The target is a lactococcin 972 family bacteriocin from Streptomycetaceae.

Target sequence: MTFTINPSSKTMSPQRATESVGGGTWEYGSGIDGGSKSCWSNYVHPSLRHSATATIANAVDKEYADAGSWADAYVTAGLSYTCKAYWATY

Starting minibinder: QEGIAIFFGDPNNPEGARDFIRTVTEELSDDQVDDIVEAHPEFFERIFAKHPDAKKIYEEYLARRAAQ

In silico complex, binder last:
Amino acid sequence: MTFTINPSSKTMSPQRATESVGGGTWEYGSGIDGGSKSCWSNYVHPSLRHSATATIANAVDKEYADAGSWADAYVTAGLSYTCKAYWATY
Amino acid sequence: QEGIAIFFGDPNNPEGARDFIRTVTEELSDDQVDDIVEAHPEFFERIFAKHPDAKKIYEEYLARRAAQ
């Protein structure tokens, strides 16, 4: 489990990261898009079927991909809500 | 295998505050919840004072946890 909070701020800042997890490459983040909160999860695994999910409130985008192809998930919703980005292998 | 990253929303309105506290209590282990609350006492104090509905979510979480 990976989570981010800014302990020195009264608000949460937009963030972006890339990590090697589960044997794949995970690119994910949250920001502002056209006055809305954005949330994304992009994941690729070289040998396993996999998925990436992005959620904000009731907005959900879950994408599956076969080995070697990126699964790309993206949603927008209200600024006050939390972005959750997921990866999974199968 | 799977993993999650959480980018908390702005807790400065009632909907955001409820969502923030609900996410903390649902996605973190009990020890992680205690650690984050203790590490940021003024931040949580402000949220709870300003947003009674969010405070109630946390109190109900503690009650459920105590009943386990």
């Amino acid at each position: 489990m990976t989570f981010t909070i800014n302990p020195s701020s009264k608000t949460m800042s937009p963030q972006r990261a890339t990590e090697s997890v589960g044997g794949g490459t995970w690119e994910y983040g949250s920001g502002i898009d056209g006055g809305s909160k954005s949330c994304w999860s992009n994941y690729v695994h070289p040998s396993l079927r996999h998925s990436a999910t992005a959620t904000i409130a009731n907005a959900v985008d879950k994408e599956y991909a076969d080995a070697g192809s990126w699964a790309d998930a993206y949603v927008t919703a209200g600024l006050s809500y939390t972005c959750k980005a997921y990866w999974a292998t199968y | 295998q799977e993993g999650i990253a959480i980018f908390f929303g702005d807790p400065n309105n009632p909907e955001g505050a409820r969502d923030f506290i609900r996410t903390v209590t649902e996605e973190l282990s009990d020890d992680q919840v205690d650690d984050i609350v203790e590490a940021h006492p003024e931040f949580f104090e402000r949220i709870f004072a300003k947003h009674p509905d969010a405070k109630k979510i946390y109190e109900e979480y503690l009650a459920r946890r105590a009943a386990q």

All structures and effects on binding described here are model predictions, untested by experiment.

## Step 1: position 28

Substituting L to M at position 28 leaves predicted binding about the same, so the starting design remains the template, the best design so far. Either loop side chain lies against target F3, suggesting that one greasy residue can stand in for the other.

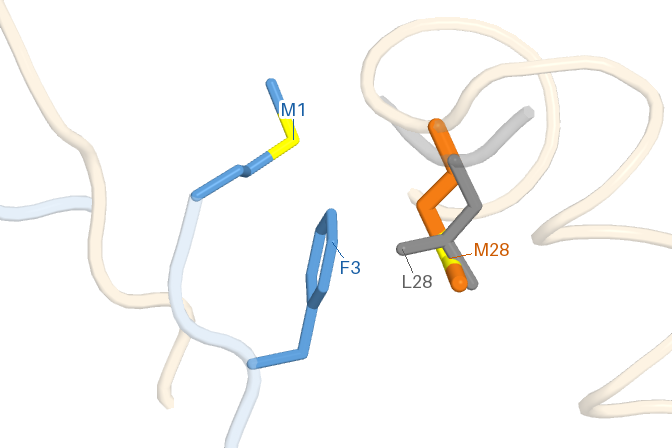
L to M at position 28 near target M1 and F3, with the old side chain gray, the new one orange and target residues blue. Only one of the repeated predictions is pictured each time, with dashes for its possible hydrogen bonds; some don't hold up in repeat predictions, and the text doesn't count them.

## Step 2: position 8

With F to I at position 8, the design is expected to be a stronger binder and becomes the template. This loop residue stops packing against target T4 and I5 but keeps its backbone hydrogen bond to target K37. Binder D10 and N13 now rest against target S80, and binder F20 against target F3, although binder G9 loses a hydrogen bond to target T82. The benefit may come from the loop settling differently.

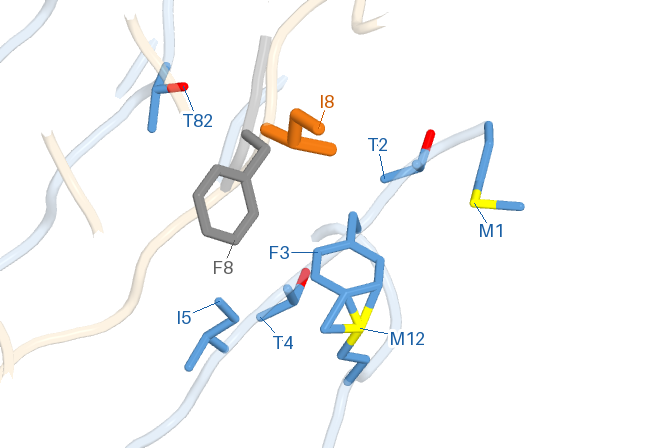
F to I at position 8, with target residues including T4, I5 and T82.

## Step 3: position 19

The predicted effect of D to E at position 19 is negative. In the first helix, either acid touches target Y81 and hydrogen-bonds to target T82. However, binder N13 loses its hydrogen bond to target S80, and binder T23 leaves target T82. The extra methylene perhaps displaces these neighbours.

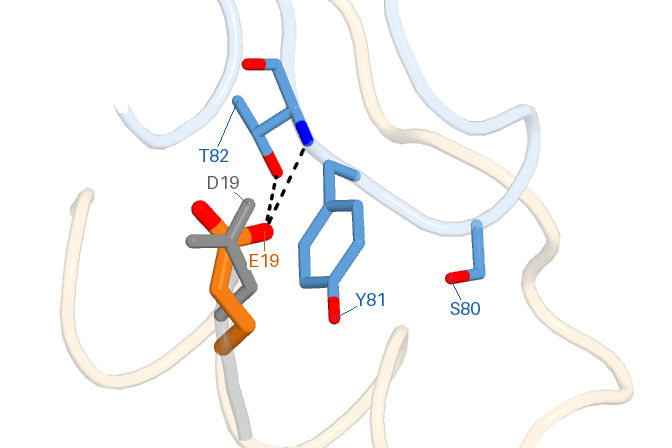
D to E at position 19, with target S80, Y81 and T82.

## Step 4: positions 6, 8, 19 and 20

Combining I to L at position 6, I to M at 8, D to Y at 19 and F to M at 20 gives a design predicted to bind far worse. The model cannot place it reliably. The changes remove the acid that bonds to target T82 and the ring that meets target F3 and I5, but no single substitution can be blamed.

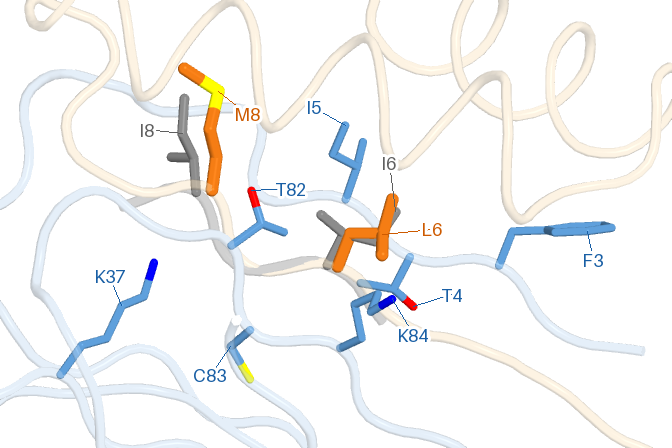
I to M at position 8 and I to L at 6, with target residues including F3, I5 and K37.

## Step 5: positions 7, 20, 23 and 28

A variant with F to Y at position 7, F to V at 20, T to N at 23 and L to I at 28 is much less likely to bind, by the model. Its placement on the target is uncertain. In the template, binder F7 lies against target T4, Q15, Y28, G29, S30 and C83. An added hydroxyl might crowd that site, though the accompanying changes could equally be responsible.

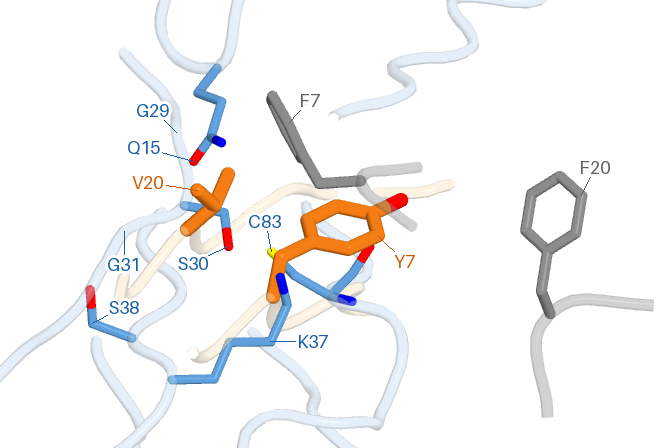
F to Y at position 7 and F to V at 20, laid onto the template's pose, with target residues including Q15, S30 and C83.

## Step 6: positions 2, 5, 7 and 15

Together, E to Q at position 2, A to I at 5, F to R at 7 and E to S at 15 have a large negative predicted effect. No dependable complex emerges. Isoleucine adds bulk where binder A5 meets target W26 and Y28, and arginine puts a charge in place of the F7 ring. Both are plausible but unproven causes.

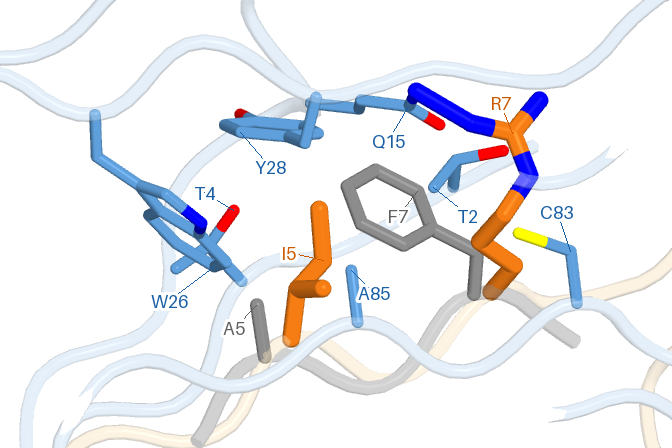
F to R at position 7 and A to I at 5, with target residues including Q15, W26 and Y28.

## Step 7: position 23

The substitution T to S at position 23 is predicted to bind better and enters the template. Serine touches target T82 and K84 just as threonine does, so the contacts do not explain the gain. Losing a methyl group may let the helix sit more comfortably against the target.

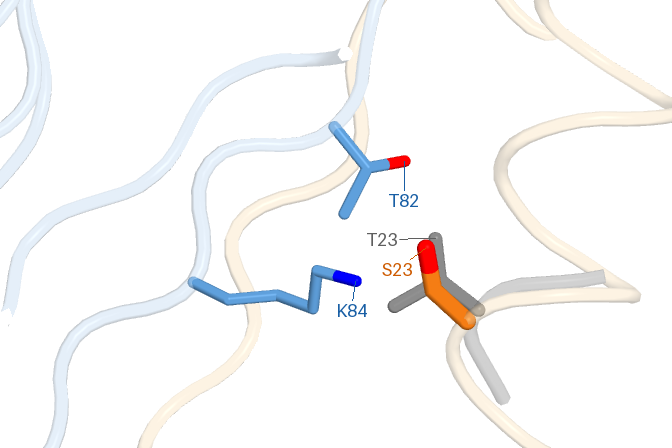
T to S at position 23, with target T82 and K84.

## Step 8: position 1

Changing Q to S at position 1 is neutral in the prediction and is not adopted. Serine still touches target W87 and pairs backbone to backbone with target T89, although further hydrogen bonding to T89 disappears. Main-chain pairing seems to matter more here than side-chain length.

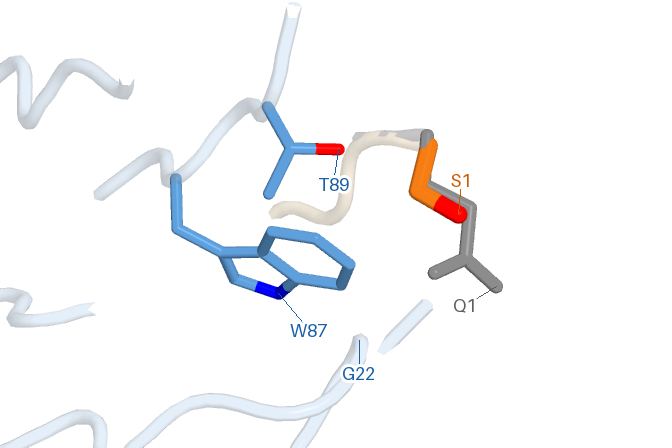
Q to S at position 1, with target G22, W87 and T89.

## Step 9: position 8

With I to E at position 8, the design is expected to be a weaker binder. The backbone bond to target K37 survives, and binder I6 and F20 even gain contacts with target K84 and T82, respectively. The contacts leave the decline unexplained, though a charge may be poorly accommodated in this loop.

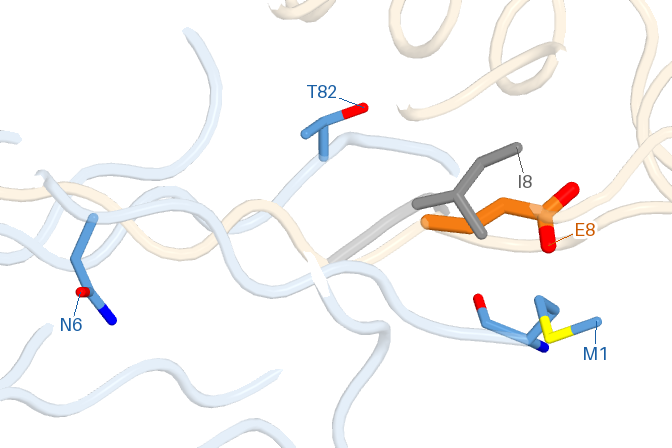
I to E at position 8, with target M1, N6 and T82.

## Step 10: position 16

Replacing G to F at position 16 makes the design far less likely to bind, by the model. Glycine only grazes target S80, whereas the ring presses against target L79 and S80. Binder D10 loses its backbone pairing and packing with S80, and binder I8 its bond to target K37. The added bulk appears to push the loop out of position.

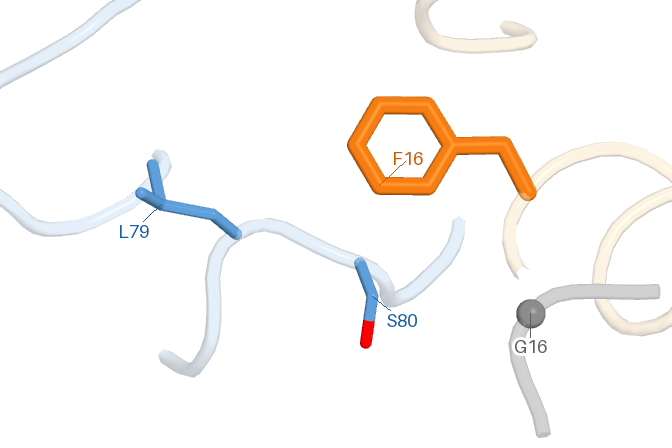
G to F at position 16, with target L79 and S80.

## Step 11: position 3

The predicted effect of G to A at position 3 is negative. Alanine keeps the backbone pairing with target W87 and adds packing against it. Binder S23 gains a hydrogen bond to target K84, but binder E27 loses its salt bridge to that lysine, and binder Q1 loses some bonding to target T89. Even a methyl group may be enough to shift the strand.

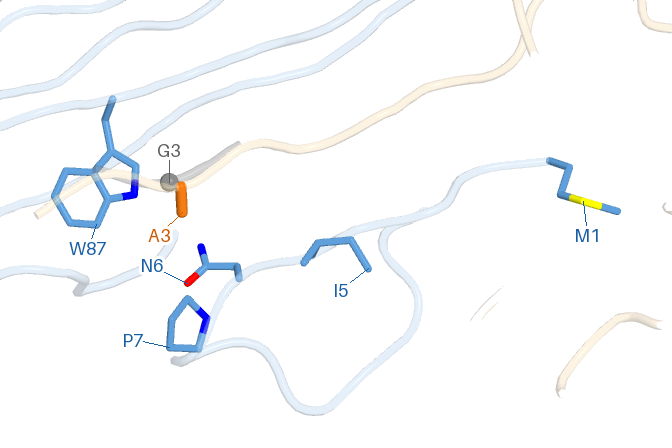
G to A at position 3, with target residues including I5 and W87.

## Step 12: position 8

The design carrying I to P at position 8 is predicted to bind better and becomes the template. Proline retains the backbone bond to target K37 and adds packing against target I5 and N6. That packing does not persist in later models, so the ring's restraint on the loop may be the likelier benefit.

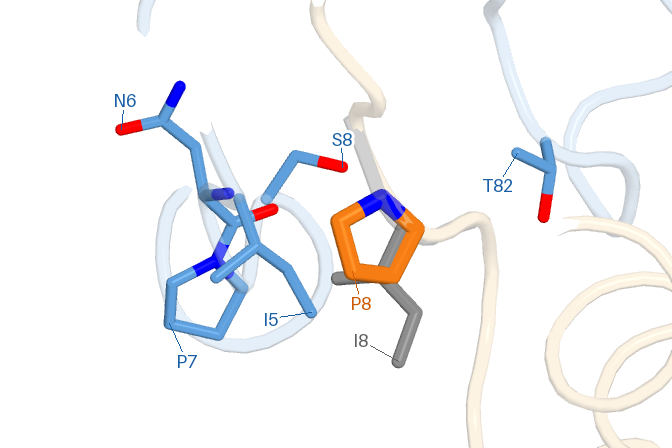
I to P at position 8, with target residues including I5, N6 and P7.

## Step 13: positions 1, 11, 35 and 40

Introducing Q to E at position 1, P to L at 11, D to Y at 35 and H to N at 40 yields what is expected to be a stronger binder, and all are carried forward. Binder E1 keeps glutamine's contacts with target W87 and T89, while the other new residues make no lasting contact with the target. Contact between binder position 11 and target S9 disappears, as does some hydrogen bonding by binder N13 and D19. The contacts do not account for the gain, and no one substitution can be credited.

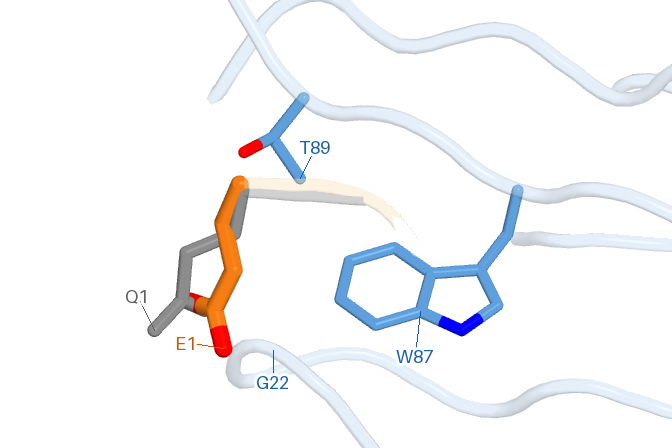
Q to E at position 1, with target G22, W87 and T89.

## Step 14: positions 1, 4, 5 and 7

A design with E to Q at position 1, I to L at 4, A to V at 5 and F to E at 7 is predicted to bind worse. Binder Q1 and V5 keep the earlier contacts, while L4 trades target K84 for M1 and T2. Binder E7 hydrogen-bonds to target S30 but gives up the ring's packing against target Y28, G29, S30 and C83. That loss is a plausible cause, though it is not tested alone.

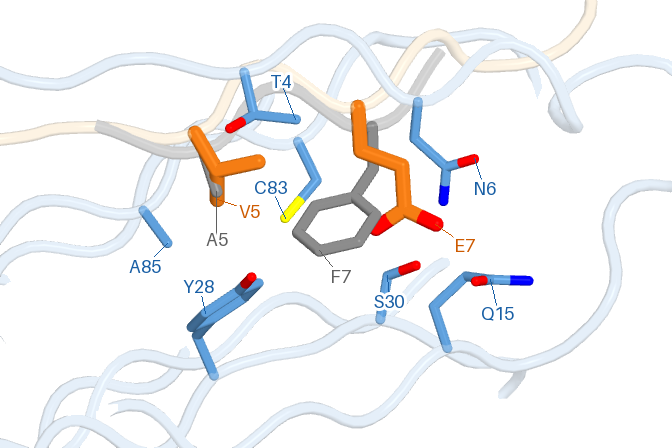
F to E at position 7 and A to V at 5, with target residues including Y28, S30 and A85.

## Step 15: position 10

The substitution D to V at position 10 has a strongly negative predicted effect. Aspartate pairs through its backbone with target L79 and S80 and rests against S80. Valine contacts only L79. Its branched, nonpolar side chain may disfavor the loop shape needed to reach S80.

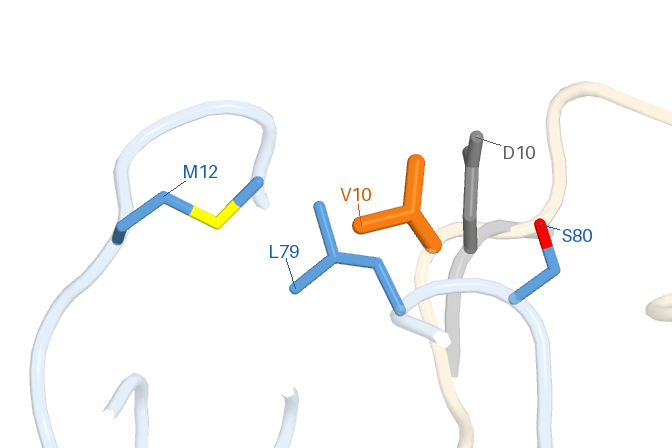
D to V at position 10, with target M12, L79 and S80.

## Step 16: position 8

With P to Y at position 8, predicted binding is essentially unchanged, and proline stays. Tyrosine keeps the bond to target K37, lies along target N6 to S9, and hydrogen-bonds to the backbone of S8 and S9. These contacts may merely offset the loss of proline's rigidity. They also suggest that size alone does not explain why the starting phenylalanine ranks below isoleucine.

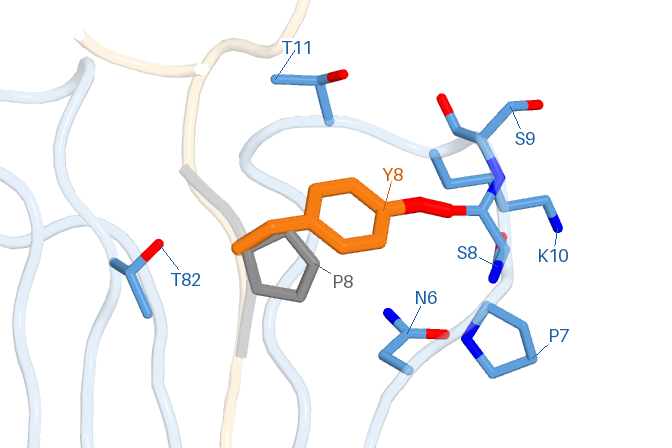
P to Y at position 8, with target residues including N6, P7, S8 and S9.

## Step 17: position 23

Changing S to Y at position 23 gives what is expected to be a much weaker binder. The model finds no convincing way to dock it. Serine sits against target T82 and K84, where a large ring probably cannot fit, consistent with the earlier preference for serine over threonine.

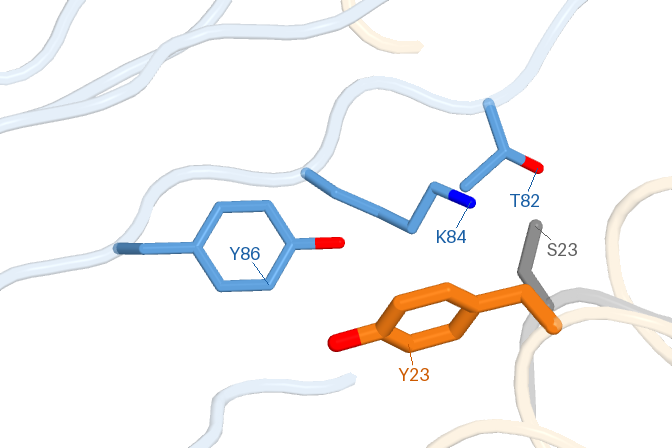
S to Y at position 23, laid onto the template's pose, with target T82, K84 and Y86.

## The final design

The best design is the template from step 13, which differs from the start by E1, P8, L11, S23, Y35 and N40. It is predicted to bind far better than the start, with a confidently modelled interface.

Final sequence: EEGIAIFPGDLNNPEGARDFIRSVTEELSDDQVDYIVEANPEFFERIFAKHPDAKKIYEEYLARRAAQ

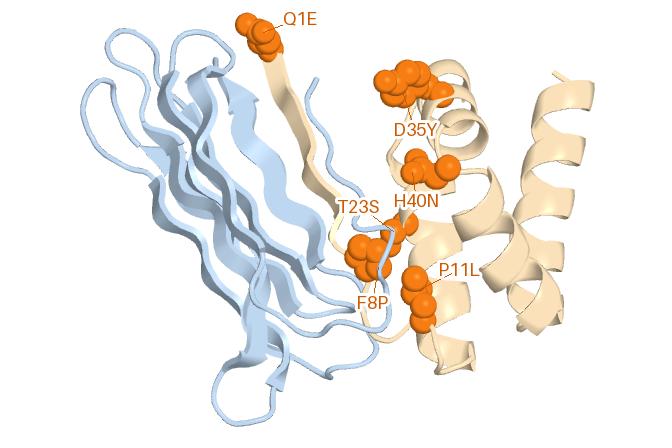
The final complex, with the target pale blue, the binder pale orange and side chains that differ from the start as orange spheres.

The predictions favor a binder strand whose positions 1, 3, 5 and 7 pair with target T89, W87, A85 and C83. Position 1 tolerates several polar side chains, while position 3 prefers glycine to alanine. The best design keeps a small A5 against target W26 and Y28, and an aromatic F7 against Y28 to S30, although the evidence for these comes only from combined substitutions.

In the binder's loop, the predictions favor proline or tyrosine at position 8, with its backbone bonded to target K37, and aspartate at 10, paired with target L79 and S80. Along the helix, they favor glycine at 16, the shorter acid at 19 beside target Y81 and T82, and serine at 23, with E27 forming a salt bridge to target K84. They disfavor glutamate at 8, valine at 10 and, markedly, large rings at 16 or 23, where the helix seems to have little room to spare.